User: How can a nanobody cover exposed hydrophobic side chains on a helix while also satisfying the backbone of a neighbouring strand and the polar groups around both? That is the problem posed by this site on a DUF4019 domain-containing protein from Duganella.

The target sequence is: MKKLIPFALAALLASGSAVAQGAKEVSDARAATENFMKLMDAEEYSAAWNASADSVRKETSKMAWNLLSSAVHLPLGAARGHSYKSASVKPGTITFEYVGDYENSHNVQESITTVREKDGMWRVSGYGIHADSKPATP

The starting nanobody is: QGQLVESGGGLVQPGGSLRLSCADAGDTSGTLTTAWYRQAPGKERELVARIVLRTFPEYADFVKGRFTISRDNAKSTLYLQMNSLKPEDTAMYYCARTNGIAGDYYYWGQGTRVTVSA

Predicted complex (target, then binder):
Amino acid sequence: MKKLIPFALAALLASGSAVAQGAKEVSDARAATENFMKLMDAEEYSAAWNASADSVRKETSKMAWNLLSSAVHLPLGAARGHSYKSASVKPGTITFEYVGDYENSHNVQESITTVREKDGMWRVSGYGIHADSKPATP
Amino acid sequence: QGQLVESGGGLVQPGGSLRLSCADAGDTSGTLTTAWYRQAPGKERELVARIVLRTFPEYADFVKGRFTISRDNAKSTLYLQMNSLKPEDTAMYYCARTNGIAGDYYYWGQGTRVTVSA
């Protein structure tokens, strides 16, 4: 059996594989996050809920999700863009920070957490939004 | 510092009642959802009830009308009236609040123990 690989080559291969897998996971999780934000920007809140992690769908009813999303997003107005700021990586969980710009508010802080579910897909498991600046003026 | 402090737990006979309170000394201005969770020994933490947008209560299916969540918004105090208590309601009860739309609760209390013993 090949389980005994005492050489530096084995360590290098394991290290290289882990780095490549980590980069792919961050990329996949970020793609899931950005697709989620597209749905929210389009006011397709039920679709965003359907695409969310099982933990979200079990804890937050679709009706509550729609109410919360509308209550937060309607005052902001149309989204103008989201600027990526950072990622916090933990095993199976990646949290992204963005700054959103909206018609009526800019410098909106957006925290989006994703988890890797049993089917291998990364899905949004947390969404926090903080508008702490004046509405944007044209 | 948002700090949640639960009280009102205790030992009660089956069929009895308890009223849990959660005081929140922190800045609650951005809070979207407040909730009660519970955790029995060896089990995962589970939602009991929540208030969405300070107004709309929702309950877990197992509550079946036995519990009532309420909030005094002026005092930033969350309540859980628990009636018709059963031994399976024995757990540590936590209050939580979040300014997130879903998933993450930013602040948790330390919990109050409820024991329902025949």
């Amino acid at each position: 059996m090949k389980k005994l690989i005492p050489f530096a080559l084995a360590a290098l291969l394991a290290s290289g594989s882990a780095v490549a897998q980590g980069a792919k996971e961050v990329s996949d999780a970020r793609a899931a996050t950005e697709n989620f934000m597209k749905l929210m920007d389009a006011e397709e809140y039920s679709a965003a809920w359907n695409a969310s992690a099982d933990s979200v769908r079990k804890e937050t009813s679709k009706m509550a999700w729609n109410l919360l999303s509308s209550a937060v997003h309607l005052p902001l107005g149309a989204a103008r863009g989201h600027s990526y700021k950072s990622a916090s990586v933990k095993p199976g969980t990646i949290t992204f920070e963005y700054v959103g710009d909206y018609e009526n508010s800019h410098n909106v802080q957006e925290s989006i957490t994703t988890v890797r579910e049993k089917d291998g897909m990364w899905r949004v498991s947390g969404y926090g939004i903080h508008a702490d600046s004046k509405p944007a003026t044209p | 510092q948002g700090q949640l402090v639960e009280s009102g737990g205790g030992l009660v006979q089956p069929g009895g009642s308890l009223r849990l309170s959660c005081a929140d000394a922190g800045d609650t201005s951005g809070t979207l959802t407040t909730a009660w969770y519970r955790q029995a020994p060896g089990k995962e933490r589970e939602l009991v009830a929540r208030i969405v947008l300070r107004t709309f209560p929702e309950y877990a299916d197992f509550v079946k009308g036995r519990f009532t969540i309420s909030r005094d918004n002026a005092k930033s105090t969350l309540y859980l009236q628990m009636n018709s208590l059963k031994p399976e309601d024995t757990a540590m009860y936590y209050c939580a609040r979040t300014n997130g739309i879903a998933g993450d609760y930013y602040y948790w209390g330390q919990g109050t123990r409820v024991t329902v013993s025949a």

Expert: Every structure and every shift in binding here comes from computation, not measurement. Numbering runs sequentially along each chain, with no antibody scheme.

At the start, the binder's Leu32 in CDR1 and Val52 and Leu53 in CDR2 lie against the target helix around Leu68. In CDR3, Ile101 and Ala102 touch the target's Trp65 and form backbone hydrogen bonds with its strand residue Tyr127. The binder's Tyr37, Arg50 and Glu58 hydrogen-bond to the target stretch from Glu59 to Ser61.

User: What does Ala102Pro do?

Expert: Besides pairing with the strand, the alanine rests against the target's Val56 and Trp65. Proline is predicted to impair binding, so the parent sequence, meaning the best design so far, stays. No reliable pose emerges, but proline lacks a backbone NH and may disturb the pairing.

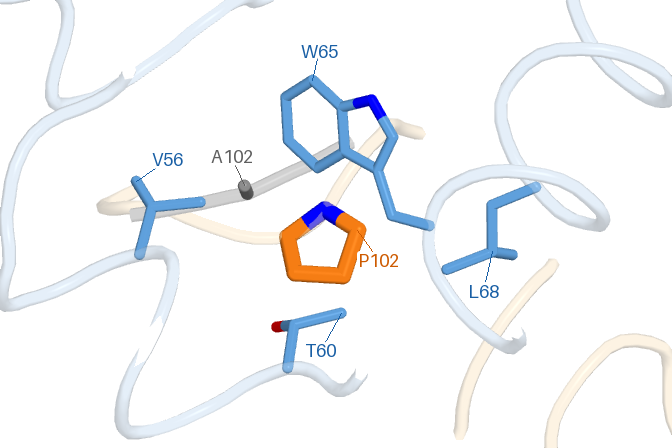
Ala102Pro, with the old side chain in gray, the new one in orange, and target Val56, Thr60, Trp65 and Leu68 in blue. Here and below, any dashes link polar atoms that lie close in one sampled model; the text follows the consensus of the predictions, so the two can differ.

User: And next door, Ile101Ser?

Expert: The isoleucine contacts the target's Trp65, Leu68, Val72 and Tyr127. This replacement is predicted to impair binding severely and is dropped. The binder's placement becomes uncertain, probably because a small polar side chain cannot cover that hydrophobic cluster.

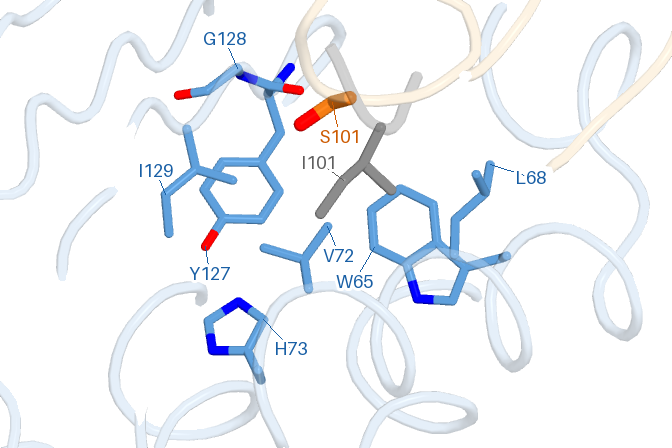
Ile101Ser laid onto the parent's pose, among target Trp65, Leu68, Val72 and Tyr127.

User: What about Asn99Asp with Tyr105Glu?

Expert: Both sit in CDR3, where Asn99 grazes the target's Ile129 and His130, and Tyr105 its Glu59. Predicted binding is essentially unchanged, and the parent sequence stays. Neither new residue holds a contact, and binder Tyr37 stops packing against target Glu59. Both positions seem peripheral.

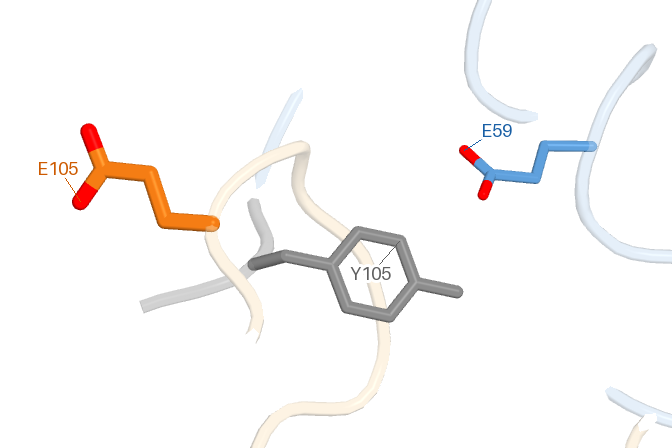
Tyr105Glu beside target Glu59.

User: How does Gly30Arg fare?

Expert: This CDR1 glycine has no lasting contact with the target. Arginine is predicted to improve binding and joins the parent sequence. It just reaches the target's Ala131 and Ser133. Its length may extend the interface, though such light contacts explain little.

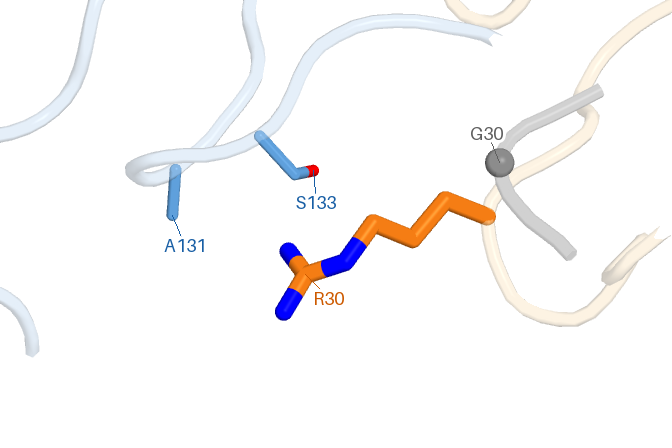
Gly30Arg with target Ala131 and Ser133.

User: Suppose Glu58Arg comes with Asp104Asn?

Expert: Glu58 in CDR2 hydrogen-bonds to target Ser61, while Asp104 in CDR3 brushes the target's Ser111, Thr113, Gly126 and Tyr127. The pair is predicted to impair binding greatly and is not kept. There is no dependable pose. Reversing the charge at position 58 could cost the serine bond, but the two effects cannot be separated.

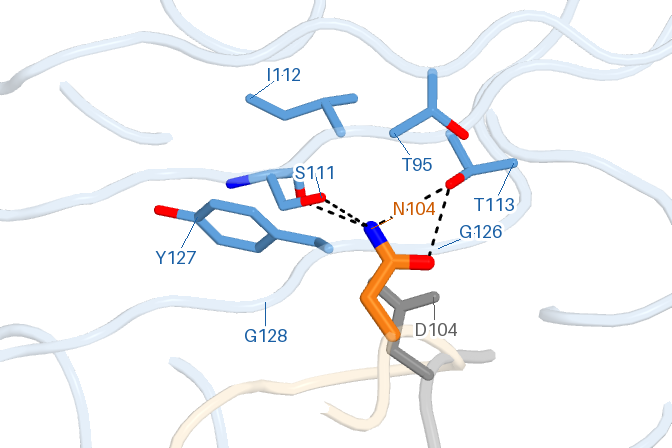
Asp104Asn near target Ser111, Thr113, Gly126 and Tyr127.

User: What happens with Arg30Gly and Thr33Tyr?

Expert: Within CDR1, Arg30 lightly touches the target's Ala131 and Ser133, and Thr33 its Leu68. This variant is predicted to impair binding sharply, leaving the parent sequence in place. Its pose is unresolved. It undoes the favorable arginine replacement, and tyrosine may also crowd the helix.

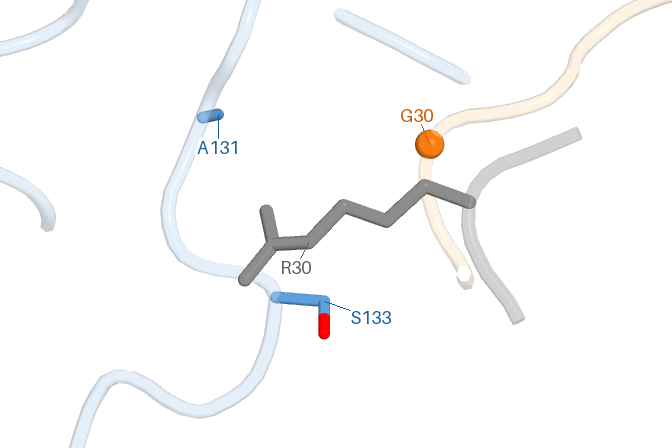
Arg30Gly with target Ala131 and Ser133.

User: And Leu53Phe?

Expert: The leucine lies across Leu67, Leu68 and Ala71 of the target helix. Phenylalanine is predicted to impair binding severely, so leucine remains. No trustworthy arrangement appears. Since both residues are hydrophobic, shape is the likely issue: a broad, rigid ring may not fit where a branched chain does.

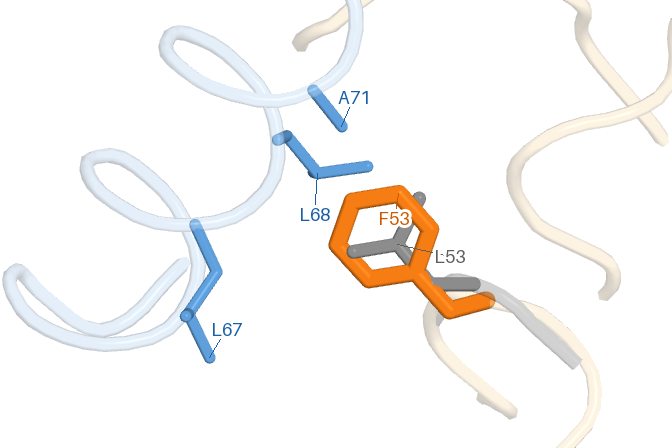
Leu53Phe against target Leu67, Leu68 and Ala71.

User: What does Ile101Tyr give?

Expert: Here the isoleucine covers the cluster around target Trp65 and pairs with the backbone of target Tyr127. Tyrosine is predicted to impair binding and is set aside. It keeps the hydrophobic partners and adds packing and a hydrogen bond with target Ser69. However, the binder moves, and positions 101 and 102 both lose their backbone bonds to the strand. Binder Leu32 also leaves target Val72, and binder Ala102 leaves target Val56. Making room for the ring apparently costs more than the new bond returns.

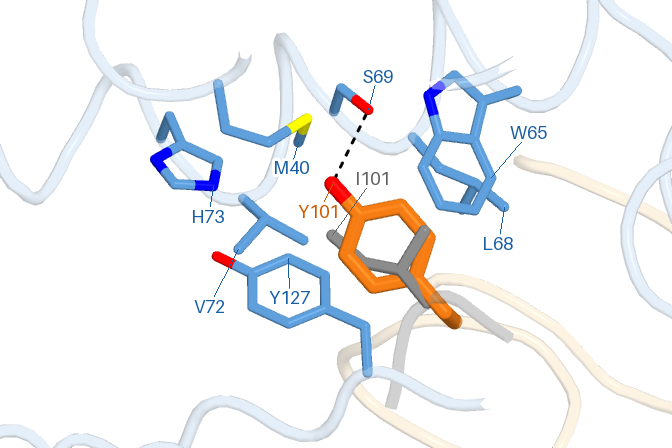
Ile101Tyr among target Trp65, Leu68, Ser69, Val72 and Tyr127.

User: How about Thr33Ile plus Asp104Ser?

Expert: Thr33 skims target Leu68, and Asp104 sits loosely by the target's Ser111, Thr113, Gly126 and Tyr127. Together the replacements are predicted to impair binding greatly, and neither is retained. The binder cannot be placed reliably, and the faint original contacts do not explain so large an effect.

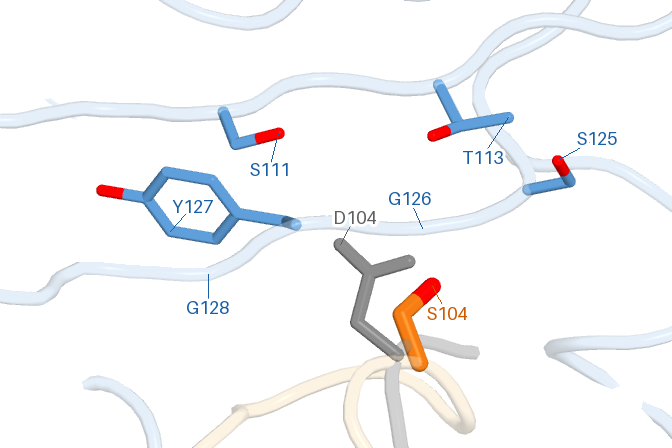
Asp104Ser near target Ser111, Thr113, Gly126 and Tyr127.

User: What of Arg30Phe with Ala102Val?

Expert: Arg30 grazes the target's Ala131 and Ser133, while Ala102 nestles against its Val56 and Trp65. The combination is predicted to impair binding strongly, so the parent sequence stands. Phenylalanine finds no steady partner. Valine keeps alanine's contacts, backbone bond included, and adds target Gly126, while binder Arg50 gains packing on target Thr60. Losing arginine or crowding the strand could be responsible, but the contacts do not settle it.

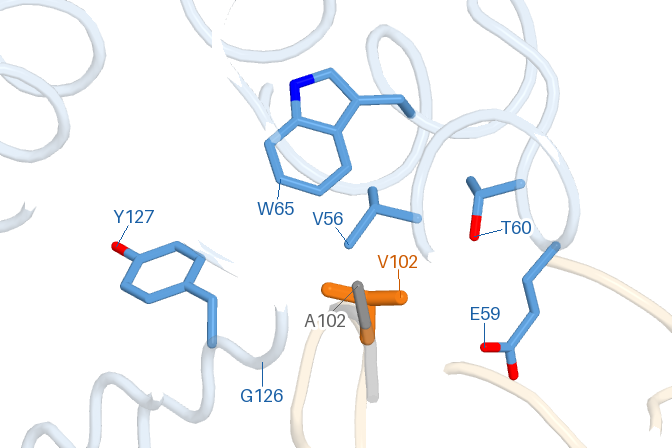
Ala102Val with target Val56, Trp65, Gly126 and Tyr127.

User: And Arg97Met?

Expert: This CDR3 arginine has no stable target contact. Methionine is predicted to impair binding and is not adopted. It makes no stable contact either, yet the pose shifts: binder Ile101 gains target Ser69, and binder Leu32 loses target Val72. Arginine may act indirectly, by supporting the loop's shape.

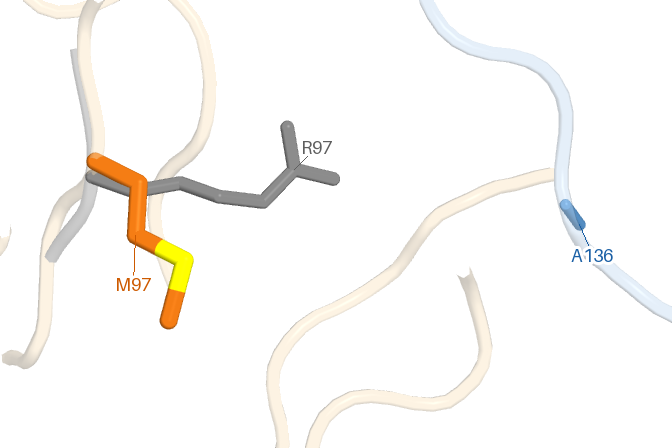
Arg97Met with target Ala136.

User: What follows from Val52Ile and Gly100Lys?

Expert: Val52 contacts the target's Ala64 and Leu68, and Gly100 in CDR3 only brushes its Tyr127 and Gly128. This variant is predicted to improve binding, and both replacements enter the parent sequence. Isoleucine keeps the same helix partners, while lysine rests on target Gly128. The binder repositions so that its Arg30 packs against and hydrogen-bonds to target His130. Meanwhile binder Tyr37 loses its hydrogen bond to target Glu59, binder Leu47 its packing there, and binder Arg50 its bond to target Thr60. Closer engagement of the strand may outweigh those losses, though neither replacement can be credited alone.

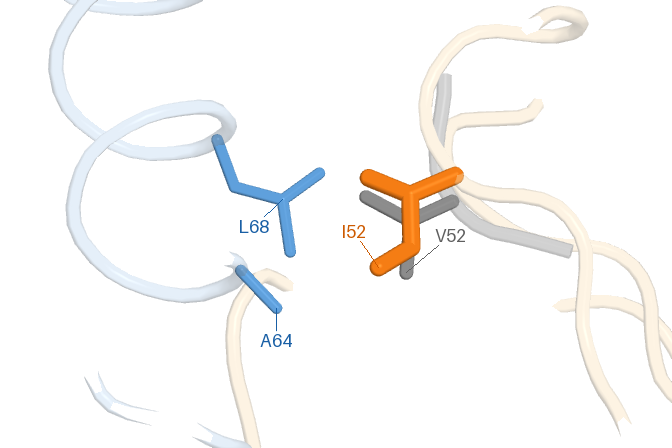
Val52Ile against target Ala64 and Leu68.

User: On that parent sequence, what does Arg30Gln do?

Expert: Arginine now has both packing and a hydrogen bond with target His130. Glutamine is predicted to leave binding about the same, so arginine stays. The amide bonds to target His130 and the backbone of target Ala131, suggesting that a long hydrogen-bonding side chain serves here even without a charge.

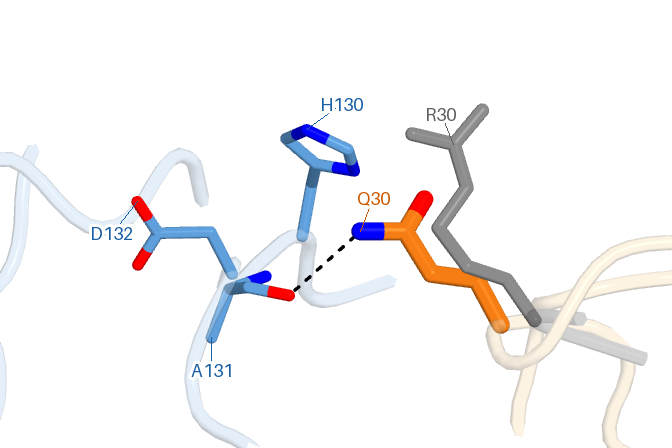
Arg30Gln with target His130, Ala131 and Asp132.

User: And Arg30His together with Glu58Leu?

Expert: The original residues hydrogen-bond to the target's His130 and Ser61, respectively. Replacing both is predicted to impair binding severely, and the variant is dropped. Histidine merely grazes target Ser133, and leucine target Ala64, although binder Tyr37 regains its bond to target Glu59. Losing polar attachments on both flanks is a plausible cause.

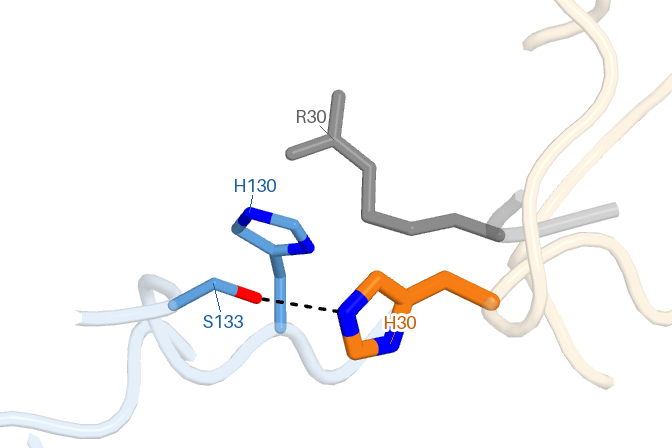
Arg30His with target His130 and Ser133.

User: What about Ala102Asn?

Expert: Alanine's methyl group still meets the target's Val56 and Trp65, beside the backbone pairing. Asparagine is predicted to impair binding greatly, so alanine is kept. No convincing pose results. A larger, polar amide probably suits this close, hydrophobic spot poorly.

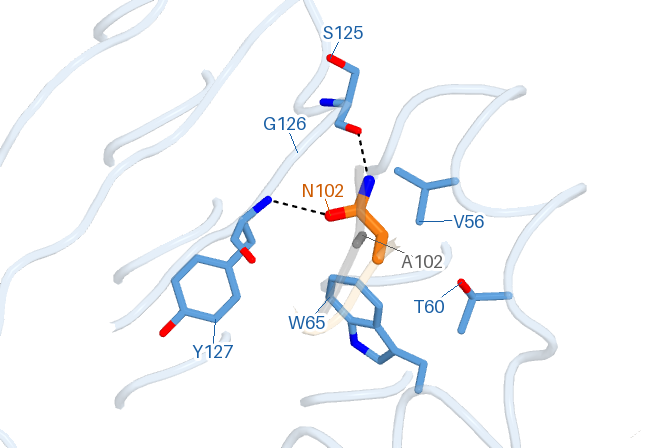
Ala102Asn among target Val56, Thr60, Trp65 and Tyr127.

User: How does Glu58Thr compare with the parent sequence?

Expert: Glutamate supplies the hydrogen bond to target Ser61. Threonine is predicted to impair binding and is not carried forward. It holds no target contact, probably because it is too short. Binder Arg50 recovers its bond to target Thr60, but binder Leu32 loses target Leu68, and binder Ala102 loses target Trp65.

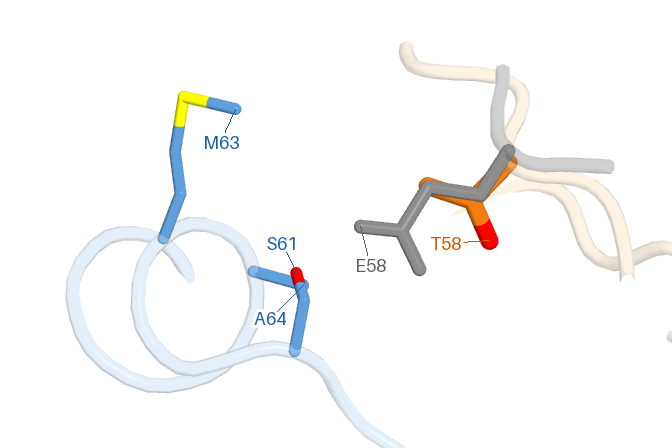
Glu58Thr near target Ser61, Met63 and Ala64.

User: What does Tyr106Asp do?

Expert: This CDR3 tyrosine makes no persistent contact with the target. Aspartate is predicted to improve binding and becomes part of the parent sequence. It has no steady partner either. Elsewhere, binder Tyr37 regains its hydrogen bond and packing with target Glu59, while binder Phe56 loses contact with target Leu67. The effect looks indirect, and the contacts leave its cause unclear.

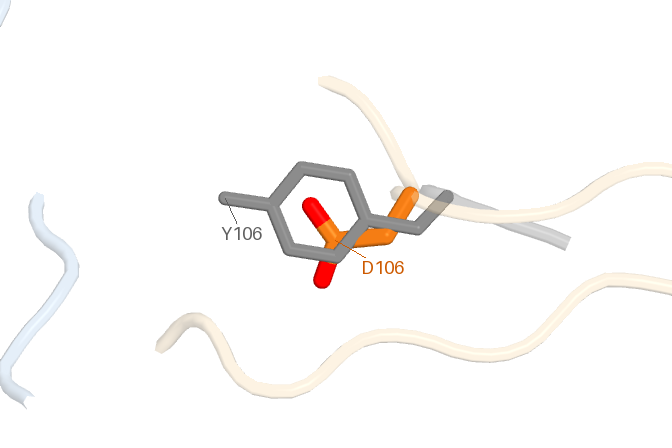
Tyr106Asp, with no target residue close enough to be drawn.

User: And Ala102Asp?

Expert: The alanine touches the target's Val56 and Trp65 and pairs with its Tyr127. Aspartate here is predicted to impair binding drastically, so the parent sequence is unchanged. The pose is uncertain, but burying a charge against hydrophobic residues would likely be costly.

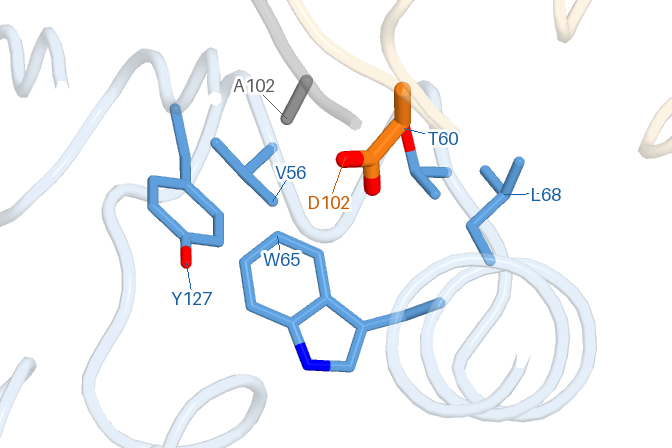
Ala102Asp laid onto the parent's pose, with target Val56, Trp65 and Tyr127.

User: Which design comes out best overall?

Expert: It carries Gly30Arg, Val52Ile, Gly100Lys and Tyr106Asp. Together these are predicted to improve binding greatly over the start, and the interface is modelled with confidence.

Its sequence is: QGQLVESGGGLVQPGGSLRLSCADAGDTSRTLTTAWYRQAPGKERELVARIILRTFPEYADFVKGRFTISRDNAKSTLYLQMNSLKPEDTAMYYCARTNKIAGDYDYWGQGTRVTVSA

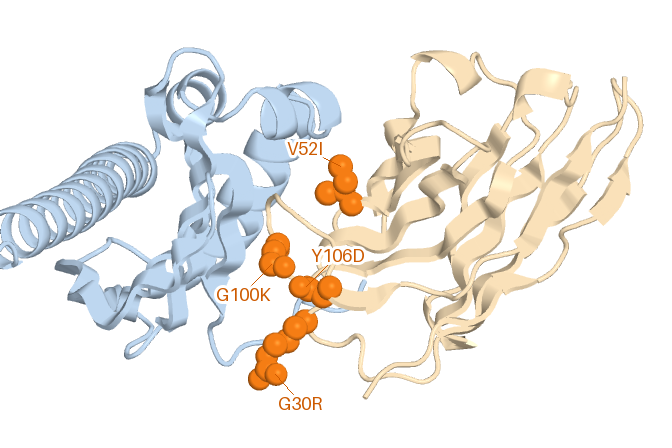
The whole final complex, with the target pale blue, the binder pale orange and side chains that differ from the start as orange spheres.

User: What does this target want from a binder?

Expert: The predictions favor a closely fitted hydrophobic centre. Binder Ile101 covers the cluster around target Trp65, Ala102 supplies a small nonpolar side chain, and both pair with the backbone of target Tyr127. The binder's aliphatic Leu32, Ile52 and Leu53 cover the helix around target Leu68.

At the edges, they favor polar side chains with reach: glutamate at binder position 58 for target Ser61, and arginine or glutamine at 30 for target His130. Binder Tyr37 and Arg50 bond to target Glu59. Binder Lys100 against the strand is favored in company with Ile52, and Asp106 seems to help indirectly.

They disfavor aromatic rings at binder positions 53 and 101, serine at 101, proline or larger polar residues at 102, threonine at 58 and methionine at 97. Positions 33 and 104 deserve caution, although their replacements appear only in pairs. Above all, an added contact is not expected to help if it pulls the central backbone pairing apart.